# Reading a nanobody interface on a DUF952 domain protein, one substitution at a time

## The site and its chemical problem

The target is a DUF952 domain-containing protein from Chloroflexota, and the binder is a nanobody of 120 residues. Computation, not experiment, supplies every structure and every binding effect described here. Both chains are numbered sequentially from their first residue.

Target sequence: MGIILHITSQATWEAARAAGSYQADTLATEGFIHCSTPTQVIGVANGRFRGQTGLTLLCIEETRVRAAVRYEDCDETGQQFPHIYGPLNLDAVTQALPFPPQADGTFALPPLVPSQRGDEAA

Starting nanobody: QVQLVESGGGLVQAGGSLRLSCAASGSTGPITLMGWYRQAPGKQREVVATSLDSGTIYYADSVKGRFTISRDNDKNTVDLQMNNLKPEDTADYYCRAMVRLSRGLVKFYWGQGTQVTVSS

This is the structural model for those sequences.
């Protein structure tokens, strides 16, 4: 149990802070929010977000998430990814880090600060 | 193997109504989500409406107040009532279902689609 990660736009994150909870589009359309472990996230970023600007990486303390978290394979790849089955409570988000692409459009994992209460960079 | 069969598409005048239906068969696990997506020529496929087994319903902003999704869990069907249709609703409409299987596997299935054309 530790940190799970979610890639979203800065605009979506700002709206969630105003609203008091985070609800990704996929929560409505698929029933869960897609997350990644630290070892999975760069593959996802390079495959689905290559070259995209204006992104934010949410660092989430899994044990603080109120909704059910399930590790599932929905792409038939053999890899199981963390899925949050409900709105994400914001007190589970320990950091919101700028997540810009590198010059070649790929992404590098920013330094992650181990989860501590109230240590949010935004 | 899950199969999804859509029906109800066709040609309709602007302001008119259509009802789409989708039936799922062959499921070996719970169907946790059923929904409707659409794809207009030259555009990416987009969600129209979804119905989760939790009772949560989602509508795209462009169809709110005009479209109504309903689901019958006994028959494994999902319907989309489309009222006050507009030319921009013209698209192929696809049924989608999510099935939760054992050992952490989740599978999504698509229907073959049904064409809706809204003439002005």
């Amino acid at each position: 149990m530790g940190i799970i990660l979610h890639i979203t736009s800065q605009a979506t994150w700002e709206a969630a802070r105003a609203a008091g909870s985070y609800q990704a589009d996929t929560l409505a359309t698929e029933g869960f929010i897609h997350c990644s472990t630290p070892t999975q996230v760069i593959g996802v970023a390079n495959g689905r977000f290559r070259g995209q600007t204006g992104l934010t990486l949410l660092c989430i303390e899994e044990t603080r998430v109120r909704a059910a978290v399930r590790y599932e394979d929905c792409d038939e790849t053999g890899q199981q990814f963390p899925h949050i089955y409900g709105p994400l409570n914001l007190d589970a988000v320990t950091q919101a880090l700028p997540f810009p692409p590198q010059a070649d459009g790929t992404f590098a994992l920013p330094p992650l600060v181990p989860s501590q209460r109230g240590d949010e960079a935004a | 193997q899950v199969q999804l069969v859509e029906s109800g598409g066709g040609l309709v005048q602007a302001g008119g109504s259509l009802r789409l239906s989708c039936a799922a068969s062959g499921s070996t696990g719970p169907i946790t989500l059923m929904g409707w997506y659409r794809q207009a020529p030259g555009k990416q496929r987009e969600v129209v409406a979804t119905s989760l087994d939790s009772g949560t319903i989602y509508y795209a902003d462009s169809v709110k107040g005009r479209f109504t999704i309903s689901r019958d869990n006994d028959k494994n069907t999902v319907d989309l009532q489309m009222n006050n249709l507009k030319p921009e609703d013209t698209a192929d409409y696809y049924c989608r279902a999510m099935v939760r299987l054992s050992r952490g596997l989740v599978k999504f299935y698509w229907g073959q689609g049904t064409q809706v054309t809204v003439s002005s």

The chemical problem is variety in a small area. The target presents acidic side chains (Glu30, Glu72, Asp73, Glu76), a basic one (Arg70), an aromatic one (Phe32) and stretches of exposed backbone. A binder must match charge in some places, bury greasy surface in others, and satisfy backbone polar groups between them.

In the starting model, CDR3 does much of this work. The binder's Arg100 and Lys107 form salt bridges with the target's Glu72 and Glu76, Phe108 covers Glu30, Phe32 and Cys74, and Gly104 and Val106 bond backbone to backbone with Asp73. Arg100 also sits near Arg70, a like charge. This design is the first template.

## CDR3 and the edge of CDR2

What happens when three CDR3 residues facing the target's strand become larger or greasier, as Gly104Tyr/Leu105Phe/Lys107Leu? This candidate is predicted to weaken binding, so the template stays. In the template, Gly104 bonds to Asp73 through its backbone, Leu105 lies against Asp73, and Lys107 pairs with Glu76. The model gives no reliable placement for the variant, so its new contacts cannot be read. Losing the lysine's charge opposite Glu76 may contribute, but the three changes cannot be separated.

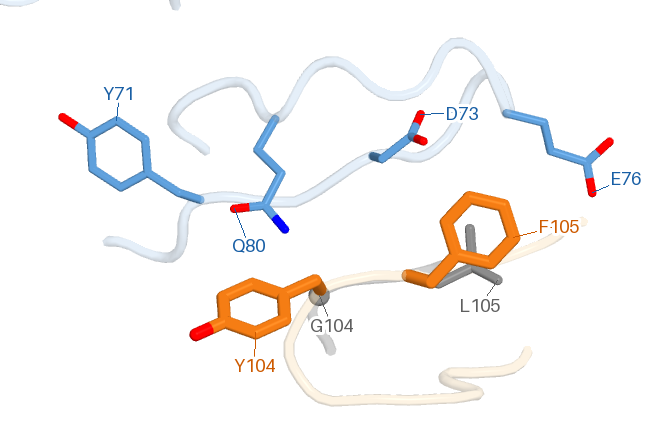
Gly104Tyr and Leu105Phe near the target's Tyr71, Asp73, Glu76 and Gln80, with old side chains in gray, new ones in orange and target residues in blue. The close-ups each come from a single predicted structure, whose polar contacts are dashed; the text goes by what most predictions agree on, which may be fewer bonds.

Does the aromatic ring at the end of CDR3 matter, or will a smaller greasy side chain serve, as in Phe108Leu? Computed binding goes down, and the template is kept. Phe108 rests on the target's Glu30, Phe32 and Cys74. Leucine is still hydrophobic but lacks the flat ring, which probably covers this patch less well. The variant's own placement is uncertain, so that remains an inference from the old contacts.

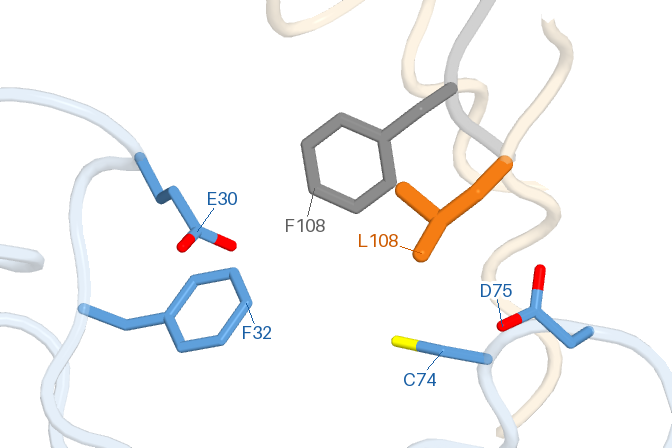
Phe108Leu beside the target's Glu30, Phe32, Cys74 and Asp75.

CDR2 touches the target's Gly31 through Leu52. Can that position carry a negative charge, as in Leu52Asp? The candidate is inferior by the score and is not carried forward. Leucine offers a hydrophobic contact to Gly31; aspartate replaces it with a charge, and the target's acidic Glu30 is next door in sequence. Repulsion is a plausible reason, though the modelled pose is too uncertain to confirm it.

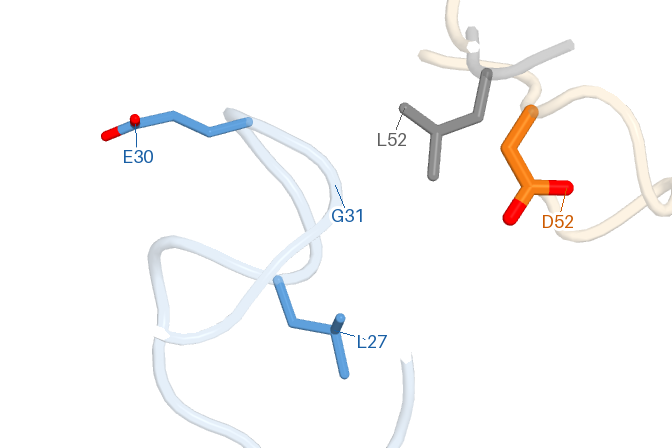
Leu52Asp near the target's Leu27, Glu30 and Gly31.

What if polar groups are introduced at three of these places together, as Leu52Asn/Gly104Ser/Phe108Tyr? Computed binding is essentially unchanged, and the template stays. Asn52 loses the contact with Gly31. Ser104 keeps the backbone bond to Asp73 and adds a hydrogen bond to Gln80. Tyr108 gives up Phe32 but hydrogen-bonds to Glu30 and reaches Asp75. Elsewhere, Arg103 loses its backbone bond to Gln80, while Val106 trades its packing against Glu72 for a backbone bond with Asp75. Gains and losses may roughly cancel, but the share of each substitution is unknown.

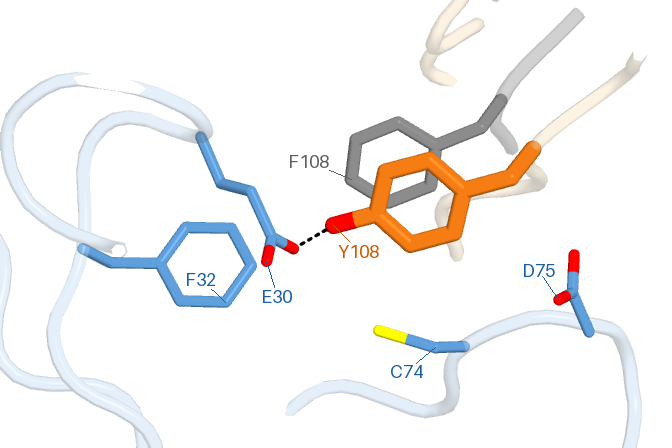
Phe108Tyr beside the target's Glu30, Phe32, Cys74 and Asp75.

## CDR1, CDR2 and the middle of CDR3

Three positions in CDR1 and CDR2 make no steady contact with the target in the template. What does changing them all, as Pro30Ser/Ser54Asp/Thr56Asn, do? The candidate is predicted to strengthen binding by a large margin and becomes the new template. Asp54 now forms a salt bridge with the target's Arg70, Asn56 only grazes Ala68, and Ser30 still touches nothing steadily. The whole pose shifts: Leu33 meets Tyr85, Tyr37 bonds to the backbone of Glu30 instead of Thr29, Val47 gains a backbone bond with Ala28, and Arg100 no longer crowds Arg70. Opposite charges meeting at Arg70 are a likely help, but the three substitutions arrive together and none can claim the gain.

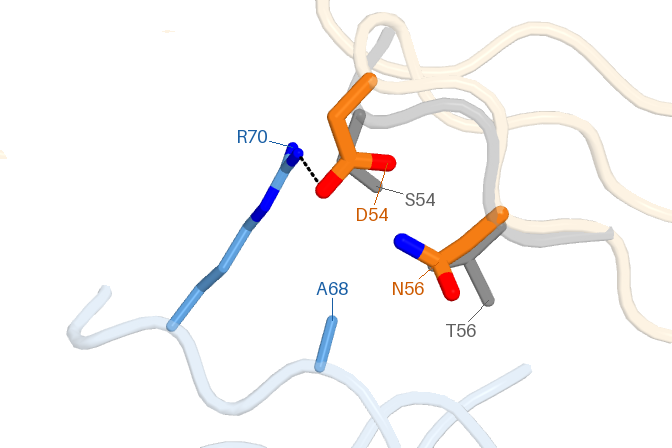
Ser54Asp and Thr56Asn near the target's Ala68 and Arg70, with the old binder laid onto the new pose.

In this new pose Met98, in CDR3, lies against the target's Tyr85. Would an aromatic ring that can also hydrogen-bond suit the spot, as in Met98His? Computed binding goes up by a large amount, and His98 enters the template. It stays against Tyr85, adds a hydrogen bond to it, and also covers Phe32. Tyr37 gains a bond to the backbone of Gly31, while Arg96 loses one to the backbone of Glu30 and Arg103 loses its backbone bond to Gln80. The likeliest reason is that histidine offers both ring contact and polarity to a tyrosine, where methionine offers only the greasy contact.

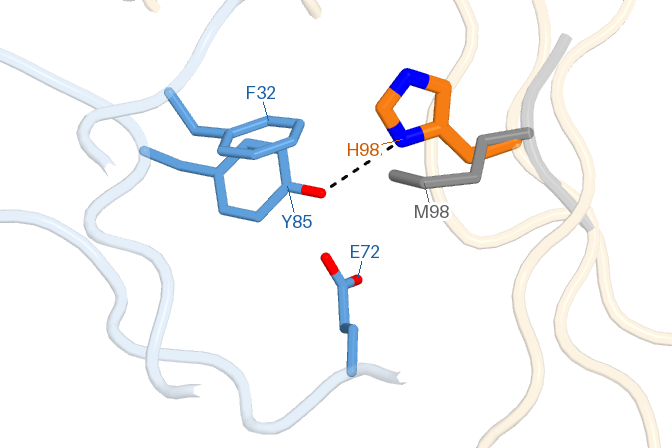
Met98His near the target's Phe32, Glu72 and Tyr85.

Leu33 in CDR1 also packs against Tyr85. What follows from trimming it to a small side chain, Leu33Ala? The candidate is superior by the score, and alanine is carried forward. Its own contact disappears, yet others form: Glu46 against the target's Ala28, Asp61 hydrogen-bonded to Gln23, and Arg96 again bonded to the backbone of Glu30. His98 leaves Phe32 but keeps Tyr85. Perhaps the smaller residue gives its neighbours room to settle; the contacts fit that idea without proving it.

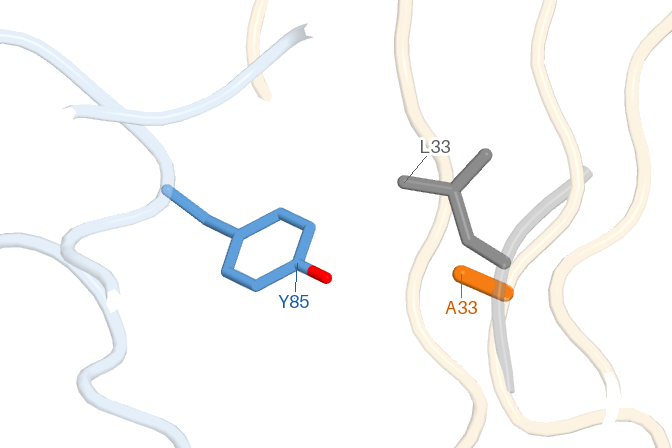
Leu33Ala beside the target's Tyr85.

## From CDR3 across to CDR2

Val106 combines packing on Glu72 and Cys74 with a backbone bond to Asp73. Does a slightly longer greasy side chain, Val106Ile, alter the balance? No clear change in computed binding results, and the template keeps valine. Isoleucine repeats all of these contacts, which fits the near-neutral outcome. Arg100 does lose its hydrogen bond to the backbone of Tyr71, with no evident cost overall.

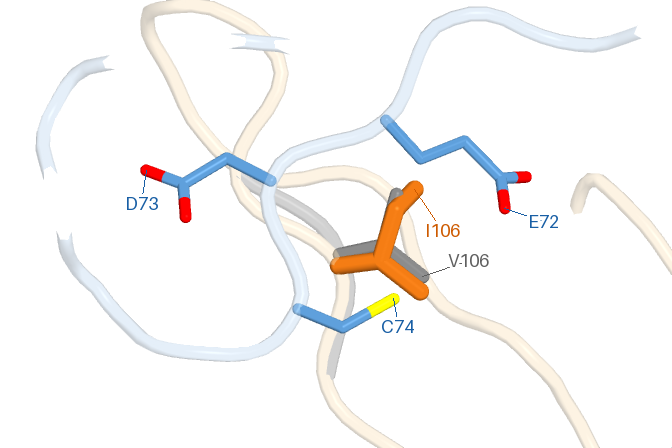
Val106Ile near the target's Glu72, Asp73 and Cys74.

How does the interface respond to changes in all three loops at once, Thr32His/Asp54Asn/Gly104Ser? The candidate is predicted to weaken binding severely and is dropped. Thr32 had bonded to Arg70 through its backbone; His32 packs on Tyr85 instead. Asn54 has no charge to pair with Arg70 and loses steady contact, while Ser104 keeps the backbone bond to Asp73. The pose moves, and Tyr37 loses its hold on Glu30. Losing two links to Arg70 is a reasonable suspect, but the substitutions are not separated.

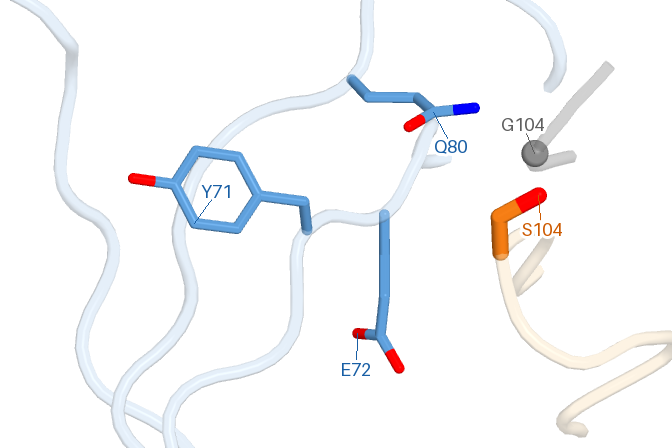
Gly104Ser near the target's Tyr71, Glu72 and Gln80.

Asn56 in CDR2 now packs on the target's Ala68. Does one more carbon in the side chain, Asn56Gln, make a difference? By the score the two are about level, so asparagine stays. Glutamine has the same amide group and makes the same contact with Ala68, so similar behaviour is unsurprising.

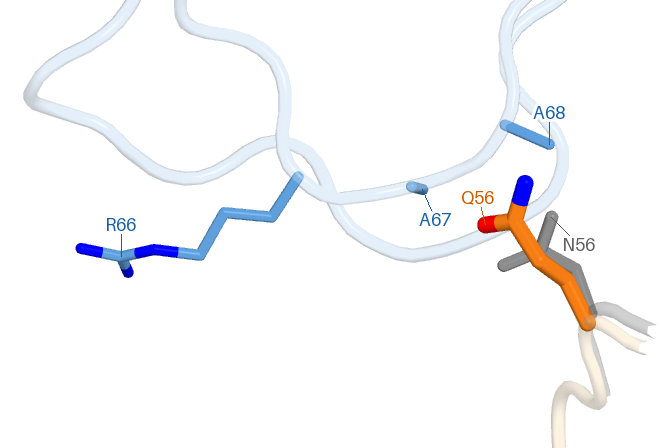
Asn56Gln near the target's Arg66, Ala67 and Ala68.

Can Gly104 alone accept a large aromatic side chain, as Gly104Tyr? This candidate is inferior by the score, and glycine is retained. Tyr104 preserves the backbone bond to Asp73 and even packs on Gln80. However, Arg100 loses its bond to the backbone of Tyr71, and Val106 loses Cys74. The bulk added at a glycine probably disturbs these neighbours more than the new contact repays.

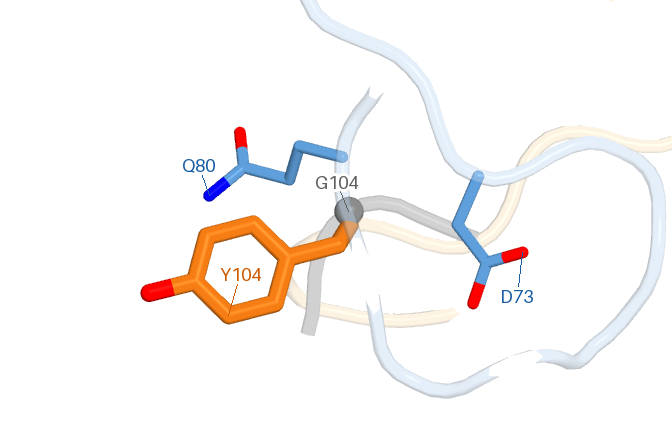
Gly104Tyr near the target's Asp73 and Gln80.

## CDR2, the end of CDR3, and CDR1

In the current pose Leu52 packs on both Arg70 and Tyr85. Would a polar ring do as well there, as Leu52His? Computed binding falls steeply, and leucine remains. His52 still meets Tyr85 but not Arg70. Thr32 loses its backbone bond to Arg70, Glu46 its contact with Ala28, and His98 its hydrogen bond to Tyr85. A second histidine near Tyr85 seems a poor substitute for a compact greasy side chain, perhaps because it disturbs the first.

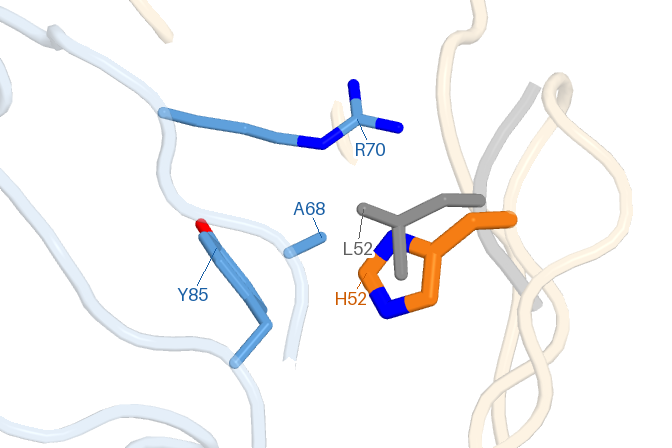
Leu52His near the target's Ala68, Arg70 and Tyr85.

Asp53, like its neighbour Asp54, forms a salt bridge with the target's Arg70. What does removing its charge, Asp53Asn, cost? Very little: computed binding is about the same, and the template is unchanged. Asn53 replaces the salt bridge with a hydrogen bond to Arg70. Asp54 still supplies a negative charge there, which may be why the loss is tolerated.

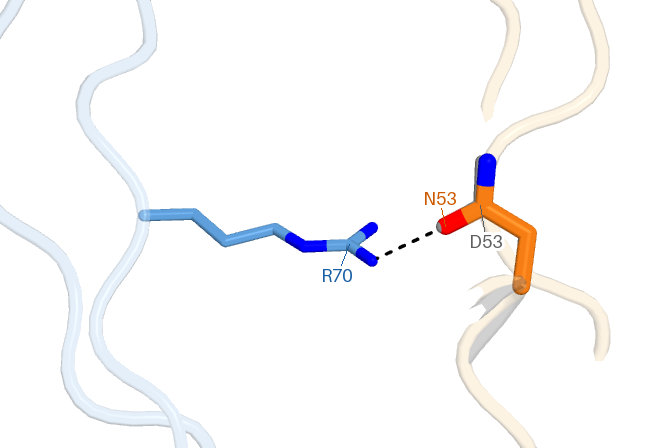
Asp53Asn near the target's Arg70.

Is the charge of Lys107 needed opposite Glu76, or can a ring take its place, as Lys107Phe? The score barely distinguishes the two, and lysine stays. The salt bridge gives way to packing of Phe107 on Glu76. Contact by the larger ring may offset the lost charge pairing.

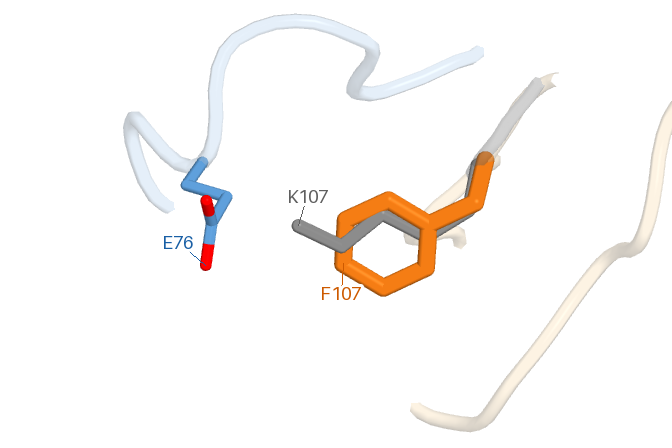
Lys107Phe near the target's Glu76.

Tyr58 in CDR2 packs on the target's Leu27, Gly86 and Pro87. Does its hydroxyl contribute, when tested by Tyr58Phe? Predicted binding hardly moves, and tyrosine is kept. Phenylalanine makes the same three contacts, suggesting that the ring matters here more than the hydroxyl.

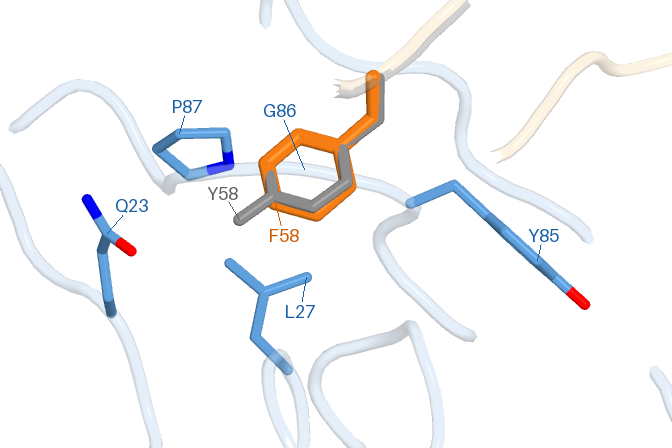
Tyr58Phe near the target's Gln23, Leu27, Tyr85, Gly86 and Pro87.

What if that same change is joined by two others, as Asp54Thr/Tyr58Phe/His98Val? The candidate is far inferior by the score, and the template stands. Thr54 loses the salt bridge and only brushes Arg70 and Tyr85. Val98 packs on Glu30, abandoning both its contact and its hydrogen bond with Tyr85. The pose shifts, and Phe58 now meets Leu27 and Ala28. Since Tyr58Phe alone is nearly neutral, the loss more likely involves positions 54 and 98, in unknown proportion.

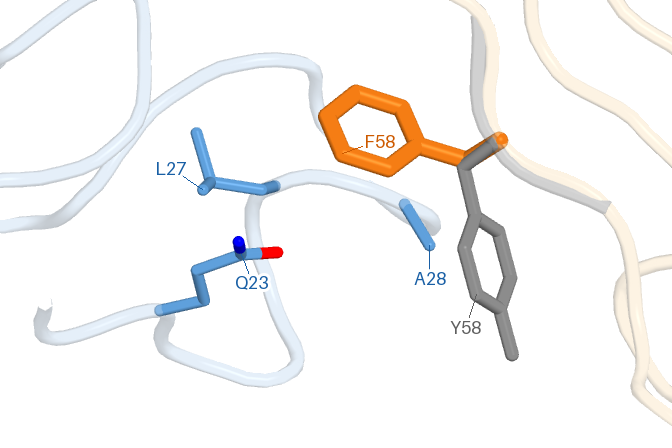
Tyr58Phe near the target's Gln23, Leu27 and Ala28, with the old binder laid onto the new pose.

Thr32 in CDR1 reaches Arg70 through its backbone, not its side chain. Can the position take a very large ring, as Thr32Trp? Binding is predicted to weaken greatly, and threonine stays. Trp32 packs on Arg70, but the backbone bond is gone, as is the contact between Glu46 and Ala28. The bulk is probably incompatible with the close backbone approach.

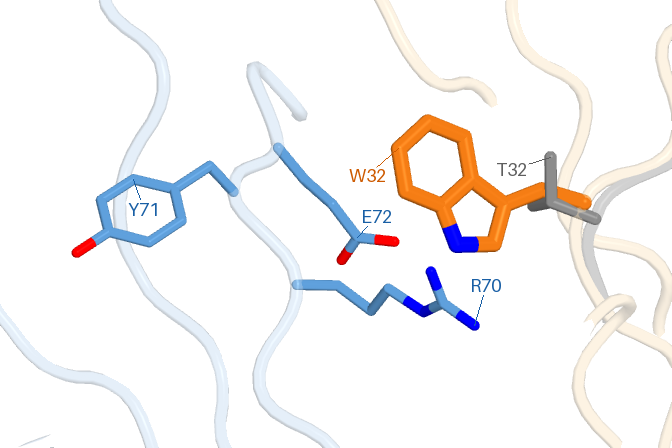
Thr32Trp near the target's Arg70, Tyr71 and Glu72.

## The final complex

The best design is the template carrying Pro30Ser, Leu33Ala, Ser54Asp, Thr56Asn and Met98His. Its binding is predicted to be far stronger than that of the starting nanobody, and its modelled interface is confident.

Final nanobody: QVQLVESGGGLVQAGGSLRLSCAASGSTGSITAMGWYRQAPGKQREVVATSLDDGNIYYADSVKGRFTISRDNDKNTVDLQMNNLKPEDTADYYCRAHVRLSRGLVKFYWGQGTQVTVSS

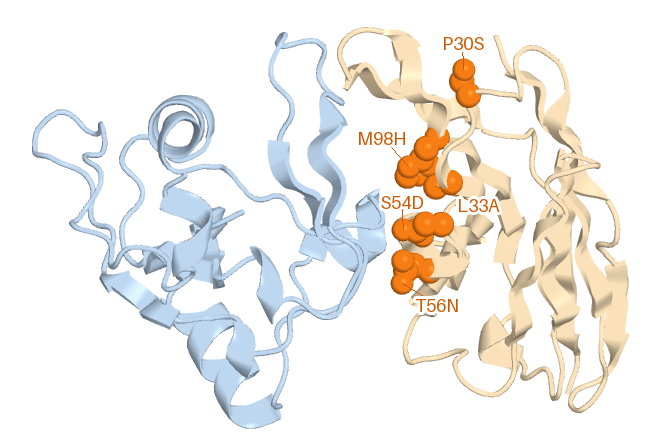
The whole final complex, with the target in pale blue, the binder in pale orange, and the side chains that differ from the start as orange spheres.

## What this target wants from a binder

The predictions favor negative charge facing the target's Arg70. Asp54 arrives with a large gain, and both candidates that remove it fall sharply, though always alongside other changes. Asp53 can become asparagine while Asp54 remains. Nearby, position 32 is best left as threonine: tryptophan alone is costly, and histidine appears in a losing combination.

Around Tyr85, they favor histidine at position 98, leucine at 52 and a small residue at 33. Aspartate or histidine at 52 is unfavorable; asparagine was neutral only in company, in an earlier pose. At 58 an aromatic ring suffices.

Along the strand, position 104 should stay small, because tyrosine hurts even alone. Valine or isoleucine suits 106. At 107, lysine or phenylalanine serves opposite Glu76, while leucine is doubtful, having been tried only in a group. At 108, keep an aromatic ring: leucine weakens computed binding, and tyrosine was tolerated in combination.